# A minibinder against a carboxymuconolactone decarboxylase-like protein

The binder covers a surface where several target helices meet a loop near the C-terminus, a mixture of nonpolar side chains and exposed charges. The target is a bacterial carboxymuconolactone decarboxylase-like domain-containing protein, and the 68-residue binder faces it mainly with helices 1 and 3.

Target sequence: MARVSDVDISKVPDDVRPIYERYARDYGPFLNQVKVFAHRPPALKHIMGLLLELYDEAILPKRYLEIALVTVSTINRCEYCIAHHAPRAVQHGLPEAAVLDILGKVPEGFDEVDLLVRDYAVQVTNDFNRMRDGVFVELKKHFTEEQIVELTLRIALCGFFNRFNDALQIETEDGVEQLLK

Starting binder: GRLTPEQFASQRFLALWLQPRFRRRLEAGEDDPDDPGIAALLARADAMDEDDEDAVLAFLRAHRRWRR

The two are predicted to dock like this:
């Protein structure tokens, strides 16, 4: 049970309701997360709206995004986040074994750029104030500065959601809770 | 209450992700195998068929109840 109540869509202000609906169903099945965020309409509007806009622009390949998000969520032990991003990683081409071994030395099927993204996500999460110049030399061989900024932003935002979701004990979606009765 | 395919895929990955982390904690001596919550979780982990929705959910339920 989450530490705060769910906000039903019927109580969401009209101007942010489309964001609620799209985030809950179209962007991903993050229904329980969005129900909690809806306690604060400005956060729902601007944070979830930002994620939807970044997703639509799609300047960062989804494979690398999901490698980064699964990596951060695994480091931070966010069960909610793993439940949602691990299947997405497989959808975008990662072997299931690689996703389960995301922090391993060389996950199954990872090439040089996959490892670079994974290692970057680890460093930004664990050592963000001691980043080495060589990492950025390597990143710039494969990514534009715009992509590097968005990758870094998405890694940091993932940590934000990991902390938010776990601190408030946001559970996987309603079907699981019904079955646990 | 059956899960959608997406919901089940998410729960299946979570269960698969939790099993090796839990076993590493036990091997490292971080948890007491004689604790009733641990015993229940071990029983669920040992019995889990990763493709059986009921087994996957039973494991996740045992894990959640064991967490502090």
């Amino acid at each position: 049970m989450a530490r705060v109540s769910d906000v039903d869509i019927s109580k969401v202000p009209d101007d942010v309701r489309p964001i609620y609906e799209r985030y809950a169903r179209d962007y991903g099945p993050f229904l329980n997360q969005v129900k909690v965020f809806a306690h604060r309409p400005p956060a729902l509007k601007h944070i979830m709206g930002l994620l939807l806009e970044l997703y639509d622009e799609a300047i960062l390949p989804k494979r690398y995004l999901e490698i980064a998000l699964v990596t951060v969520s695994t480091i931070n032990r966010c069960e909610y986040c793993i439940a949602h991003h691990a299947p997405r990683a497989v959808q975008h081409g990662l072997p299931e074994a690689a996703v389960l071994d995301i922090l391993g030395k060389v996950p199954e099927g990872f090439d040089e750029v996959d490892l670079l993204v994974r290692d970057y996500a680890v460093q930004v999460t664990n050592d963000f104030n001691r980043m080495r110049d060589g990492v950025f030399v390597e990143l710039k061989k494969h990514f534009t500065e715009e992509q590097i900024v968005e990758l870094t932003l998405r890694i940091a935002l993932c940590g934000f959601f990991n902390r938010f979701n776990d601190a408030l004990q946001i559970e996987t979606e309603d079907g699981v809770e019904q079955l646990l009765k | 209450g059956r899960l959608t395919p997406e919901q089940f895929a998410s729960q299946r990955f979570l269960a698969l992700w939790l099993q090796p982390r839990f076993r590493r904690r036990l091997e490292a001596g971080e948890d007491d195998p004689d604790d009733p919550g641990i015993a229940a979780l071990l029983a669920r982990a040992d019995a889990m068929d990763e493709d059986d929705e009921d087994a996957v959910l039973a494991f996740l339920r045992a894990h959640r109840r064991w967490r502090r």

All structures and binding changes here are computational predictions, not observations. Each step makes one or two replacements in the template, the best design up to that point, and is compared with it.

## The binder's N-terminus and contact helices

The first step, P20A in helix 1, leaves computed binding about the same. Neither proline nor alanine holds a steady contact with the target. Alanine generally suits a helix better, but that brings no evident benefit here, and the starting design remains the template.

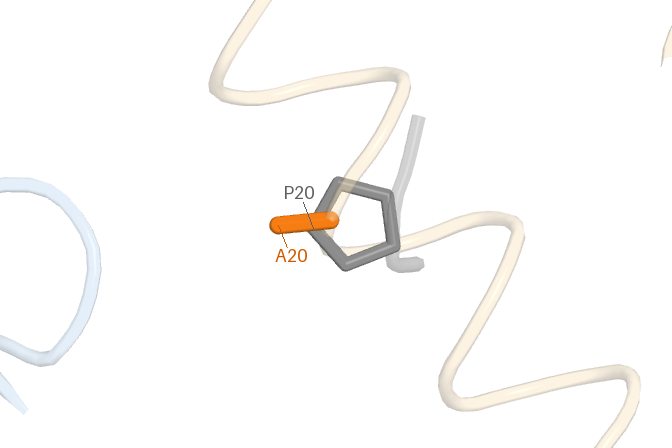
Binder replacement P20A has no target residue near enough to draw; in the close-ups, old side chains are gray, new ones orange and target residues blue. These views use one predicted model apiece and draw its polar contacts as dashes; the text follows the consensus of the predictions, so the two can differ.

With E53L in helix 3, the design is a far poorer predicted binder. The glutamate has no steady target contact, and the leucine variant cannot be placed on the target with confidence. Trading a charge for a nonpolar group might disturb the binder itself, but the contacts offer no explanation. E53 stays.

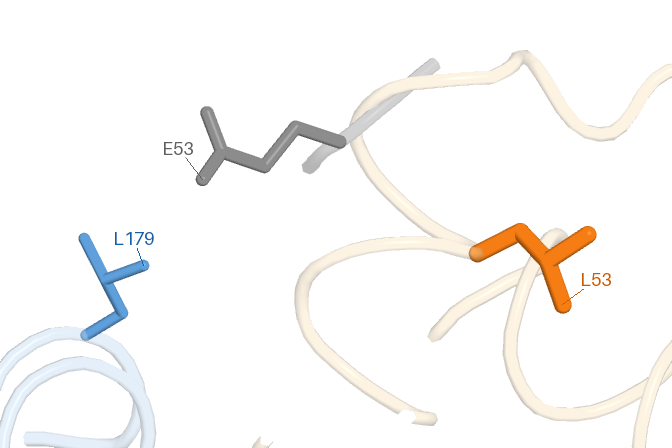
E53L is shown beside target L179, with the variant superimposed on the earlier design's pose.

Q7L and R21Q together make little difference to the modelled interface. Q7 only grazes target E173 and G175, whereas leucine rests against P29, E173 and L179. Position 21 gives up a faint contact with target T74, and binder L14 and R67 lose some packing. Gains and losses may cancel, and the pair is not kept.

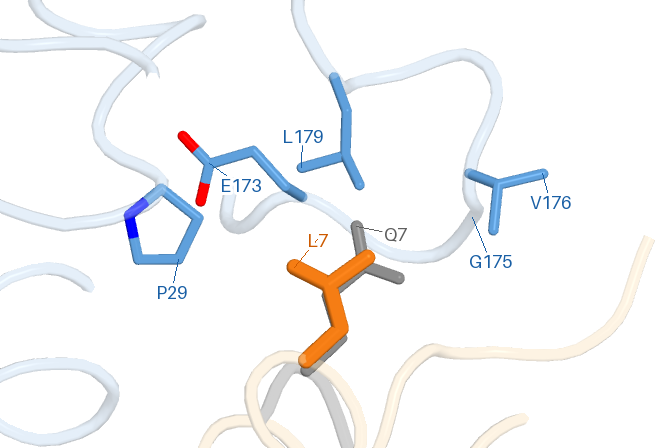
Q7L appears among target P29, E173, G175, V176 and L179.

Computed binding holds roughly level with G1S. The terminal glycine brushes target G175, while serine finds no lasting partner, as is plausible at a mobile chain end. The template is unchanged.

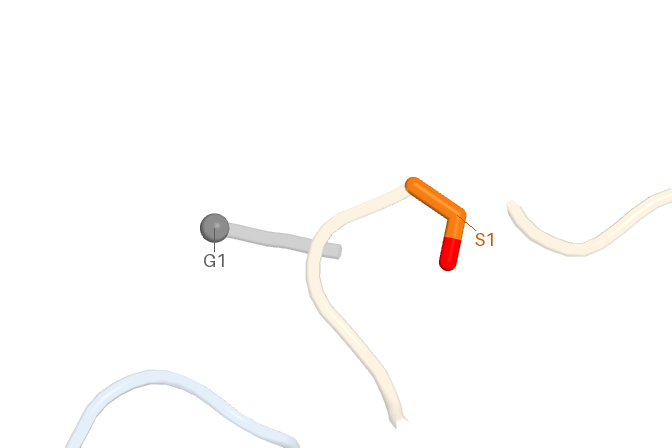
G1S is shown with the old binder superimposed on the new pose and no target residue within drawing range.

## Around target E79, A83 and the C-terminal stretch

The next step combines P20A with H63W, and the modelled interface improves. Binder H63 hydrogen-bonds to target E79. Tryptophan keeps that bond and also packs against the glutamate, since its indole offers both an NH donor and a broad flat face. A20 only skims target L100. Because P20A alone changes little, the tryptophan is the likelier source of the gain. Both replacements enter the template.

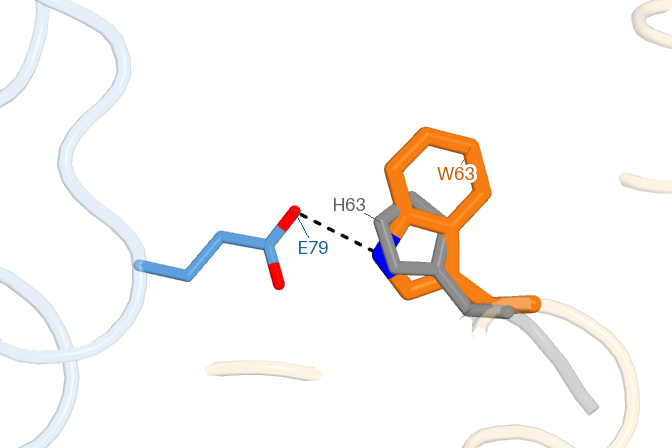
H63W is drawn next to target E79.

S10Q with Q11F is predicted to bind worse. Binder S10 sits against target A83 and hydrogen-bonds to its backbone; glutamine keeps the packing but loses the bond. Q11, which in this template leans on target V176, becomes a phenylalanine touching both T172 and V176. A short hydroxyl side chain may fit the backbone better than a long amide, although the paired change leaves the cause uncertain. Neither is retained.

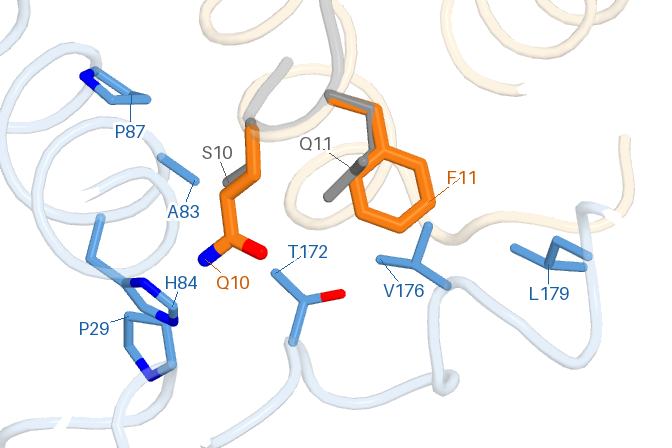
S10Q and Q11F are shown with target P29, A83, H84, P87, T172, V176 and L179.

Computed binding goes down sharply when L3F is paired with W63N. In the binder's N-terminal loop, position 3 keeps its contact with target L179 but exchanges nonpolar V176 for acidic D174. N63 hardly reaches target E79, so both the hydrogen bond and the packing of W63 disappear. Asparagine may be too short, but the phenylalanine could share the blame. The template keeps L3 and W63.

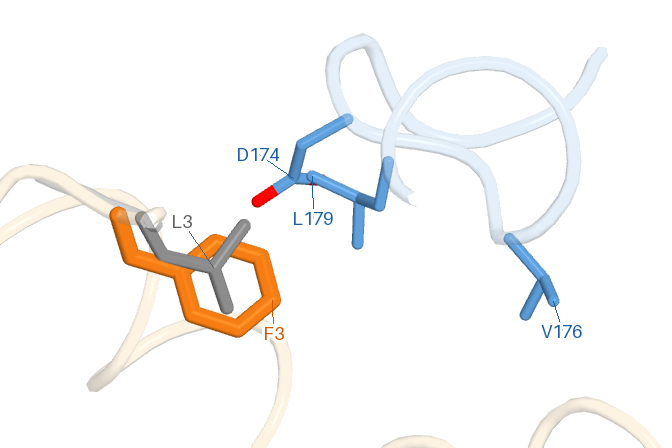
L3F is shown against target D174, V176 and L179.

Q11F together with W63R gives about as good a predicted binder as the template. F11 extends the contact with target V176 to T172 and L180. R63 replaces the tryptophan's hydrogen bond and packing with a salt bridge to target E79. This suggests that position 63 can serve E79 in more than one way, given enough reach. It also points tentatively to S10Q in the earlier decline, though opposing effects could be hidden here. The pair is not carried forward.

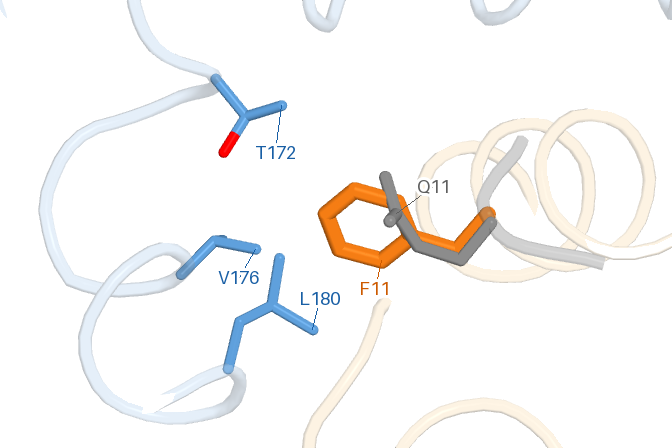
Q11F is drawn with target T172, V176 and L180.

The modelled interface deteriorates with R21K and L57F. Binder R21 packs against target R77 despite their like charges, and lysine retains only a trace of that contact. In helix 3, L57 meets target L179 and L180, but the larger phenylalanine meets only L179. Both positions lose packing, so either could be responsible, and both replacements are dropped.

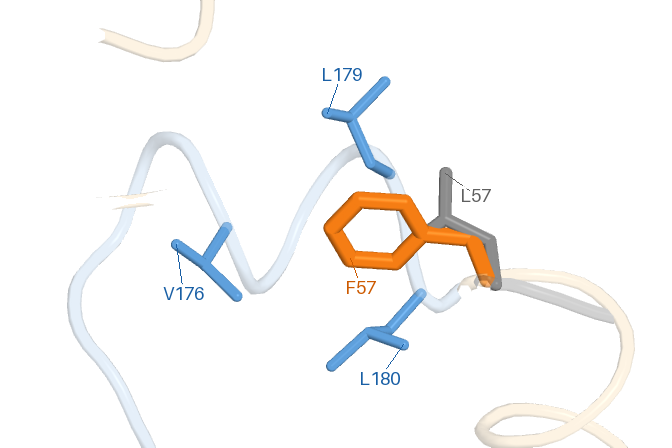
L57F appears beside target V176, L179 and L180.

## Target E96 and the loop around T172

R12E is predicted to bind far worse. Binder R12 forms a salt bridge with target E96, whereas glutamate makes no steady contact. The reversal removes an attraction and probably adds repulsion, and new packing by binder L14 and L18 does not make up for it. R12 remains in the template.

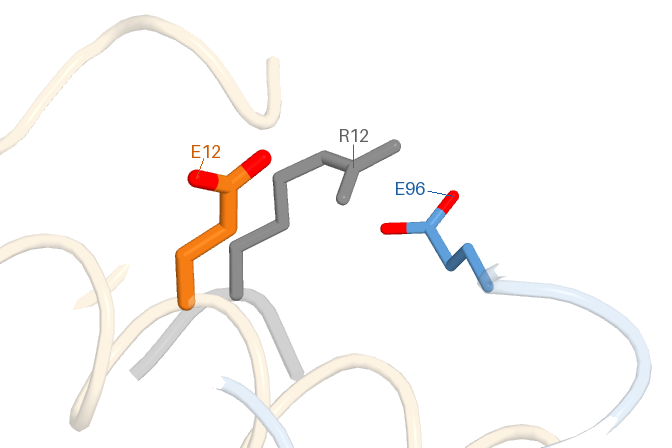
R12E is shown with target E96.

With Q11N, computed binding goes up. Where Q11 packs on target V176, asparagine hydrogen-bonds to T172 and to the backbone of E173. Shortening the side chain by one carbon seems to put the amide where the loop can pair with it. Binder Q7, F13 and L14 also gain packing, so the helix may settle more closely. N11 joins the template.

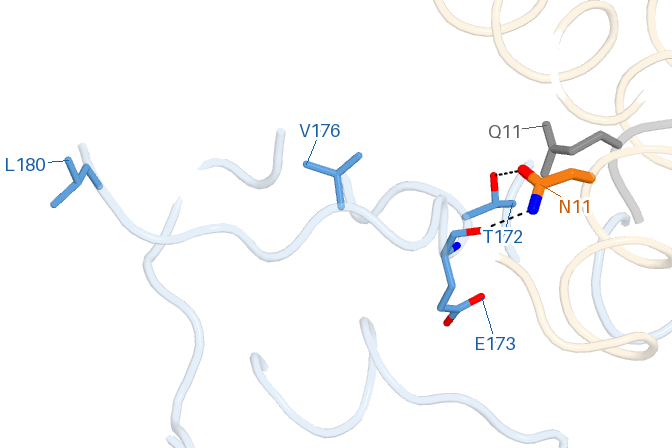
Q11N is drawn among target T172, E173, V176 and L180.

R64Q leaves computed binding essentially unchanged. Binder R64 packs against target E171, forms a salt bridge with it and hydrogen-bonds to T172, while glutamine keeps just a light touch on E171. The contacts do not explain why this loss costs so little, though exposed charges can often be satisfied by water. The template retains R64.

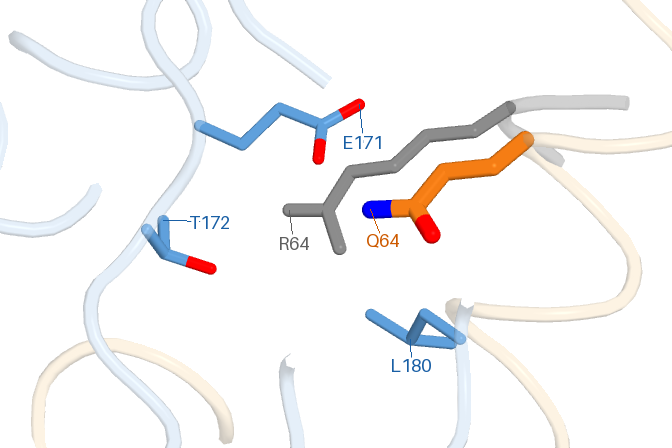
R64Q is shown near target E171, T172 and L180.

At the binder's C-terminus, R68K is predicted to bind about as well as the template. The arginine makes a salt bridge to target E171, and the lysine has no stable partner. Together with the previous step, this suggests that neither bridge to E171 matters much individually. R68 stays.

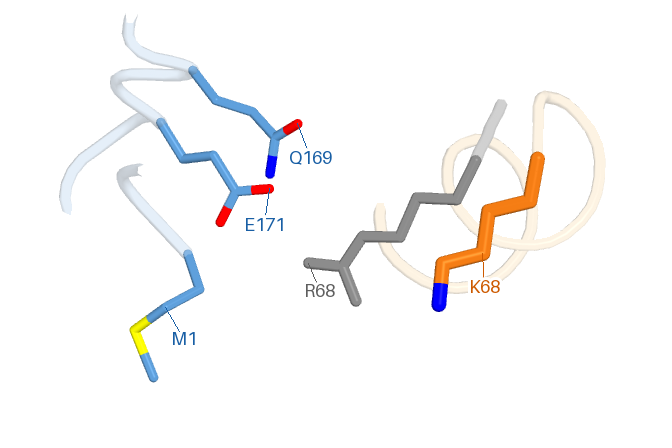
R68K appears with target M1, Q169 and E171.

## The target helices from E79 to D101

F13M yields a better predicted binder. Binder F13 lies across a largely nonpolar patch formed by target A86, P87, V90, E96, V99 and L100. Methionine keeps A86, P87, E96 and V99 but lets go of V90 and L100, and binder A9 loses its contact with P87. The gain therefore does not show up as extra contacts; perhaps a flexible chain fits with less strain than a rigid ring. M13 becomes part of the template.

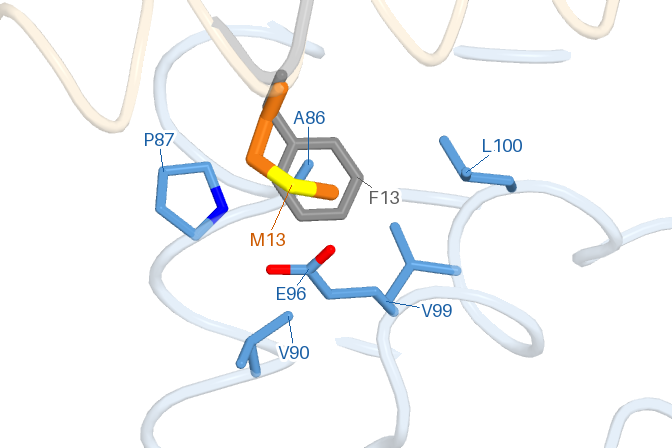
F13M is shown with target A86, P87, V90, E96, V99 and L100.

R24Q with R67K leaves the modelled interface about as favorable as before. Binder R24 hydrogen-bonds to the backbone of target L100 and forms a salt bridge with D101, and glutamine does neither. K67 preserves the salt bridge that R67 makes with target E79. The contacts of R24 thus appear dispensable, at least in this pairing. The template does not change.

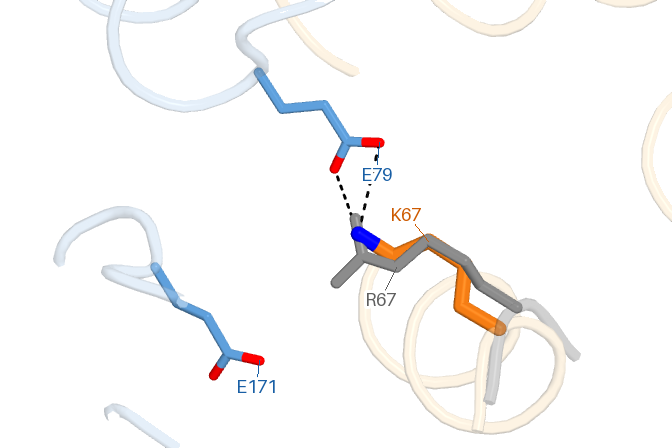
R67K is drawn with target E79 and E171.

## The whole interface

The best design carries Q11N, F13M, P20A and H63W. It is a far better predicted binder than the start, and its interface is modelled with confidence.

Final binder: GRLTPEQFASNRMLALWLQARFRRRLEAGEDDPDDPGIAALLARADAMDEDDEDAVLAFLRAWRRWRR

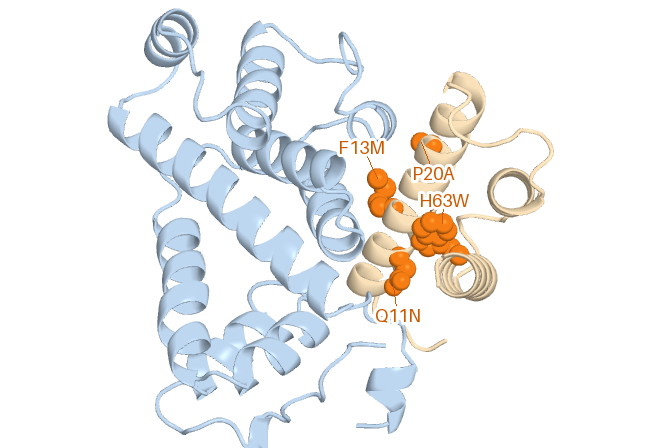
The final complex shows the target in pale blue, the binder in pale orange and the side chains that differ from the start as orange spheres.

Along helix 1, the predictions favor asparagine at binder position 11, bonding to target T172 and the E173 backbone. They favor arginine at 12, opposite target E96, and methionine over phenylalanine at 13, against target A86, P87 and V99. Serine at 10, bonded to the target A83 backbone, also seems worth keeping. Binder L14, L16 and W17 pack on the target helices, with W17 also hydrogen-bonding to T74, but their importance is untested.

On helix 3, the predictions favor a long hydrogen-bond donor at binder position 63 to engage target E79. Tryptophan is the best supported, with arginine a possible alternative. The salt bridges from binder positions 24, 64 and 68 appear to add little individually.

The clearest replacements to avoid are an acid at binder position 12 and leucine in place of E53. Evidence from paired replacements also counts, less firmly, against asparagine at 63, glutamine at 10, lysine at 21 and phenylalanine at 3 or 57. Overall, the predictions favor matching charge and side-chain reach to the target over simply adding bulk.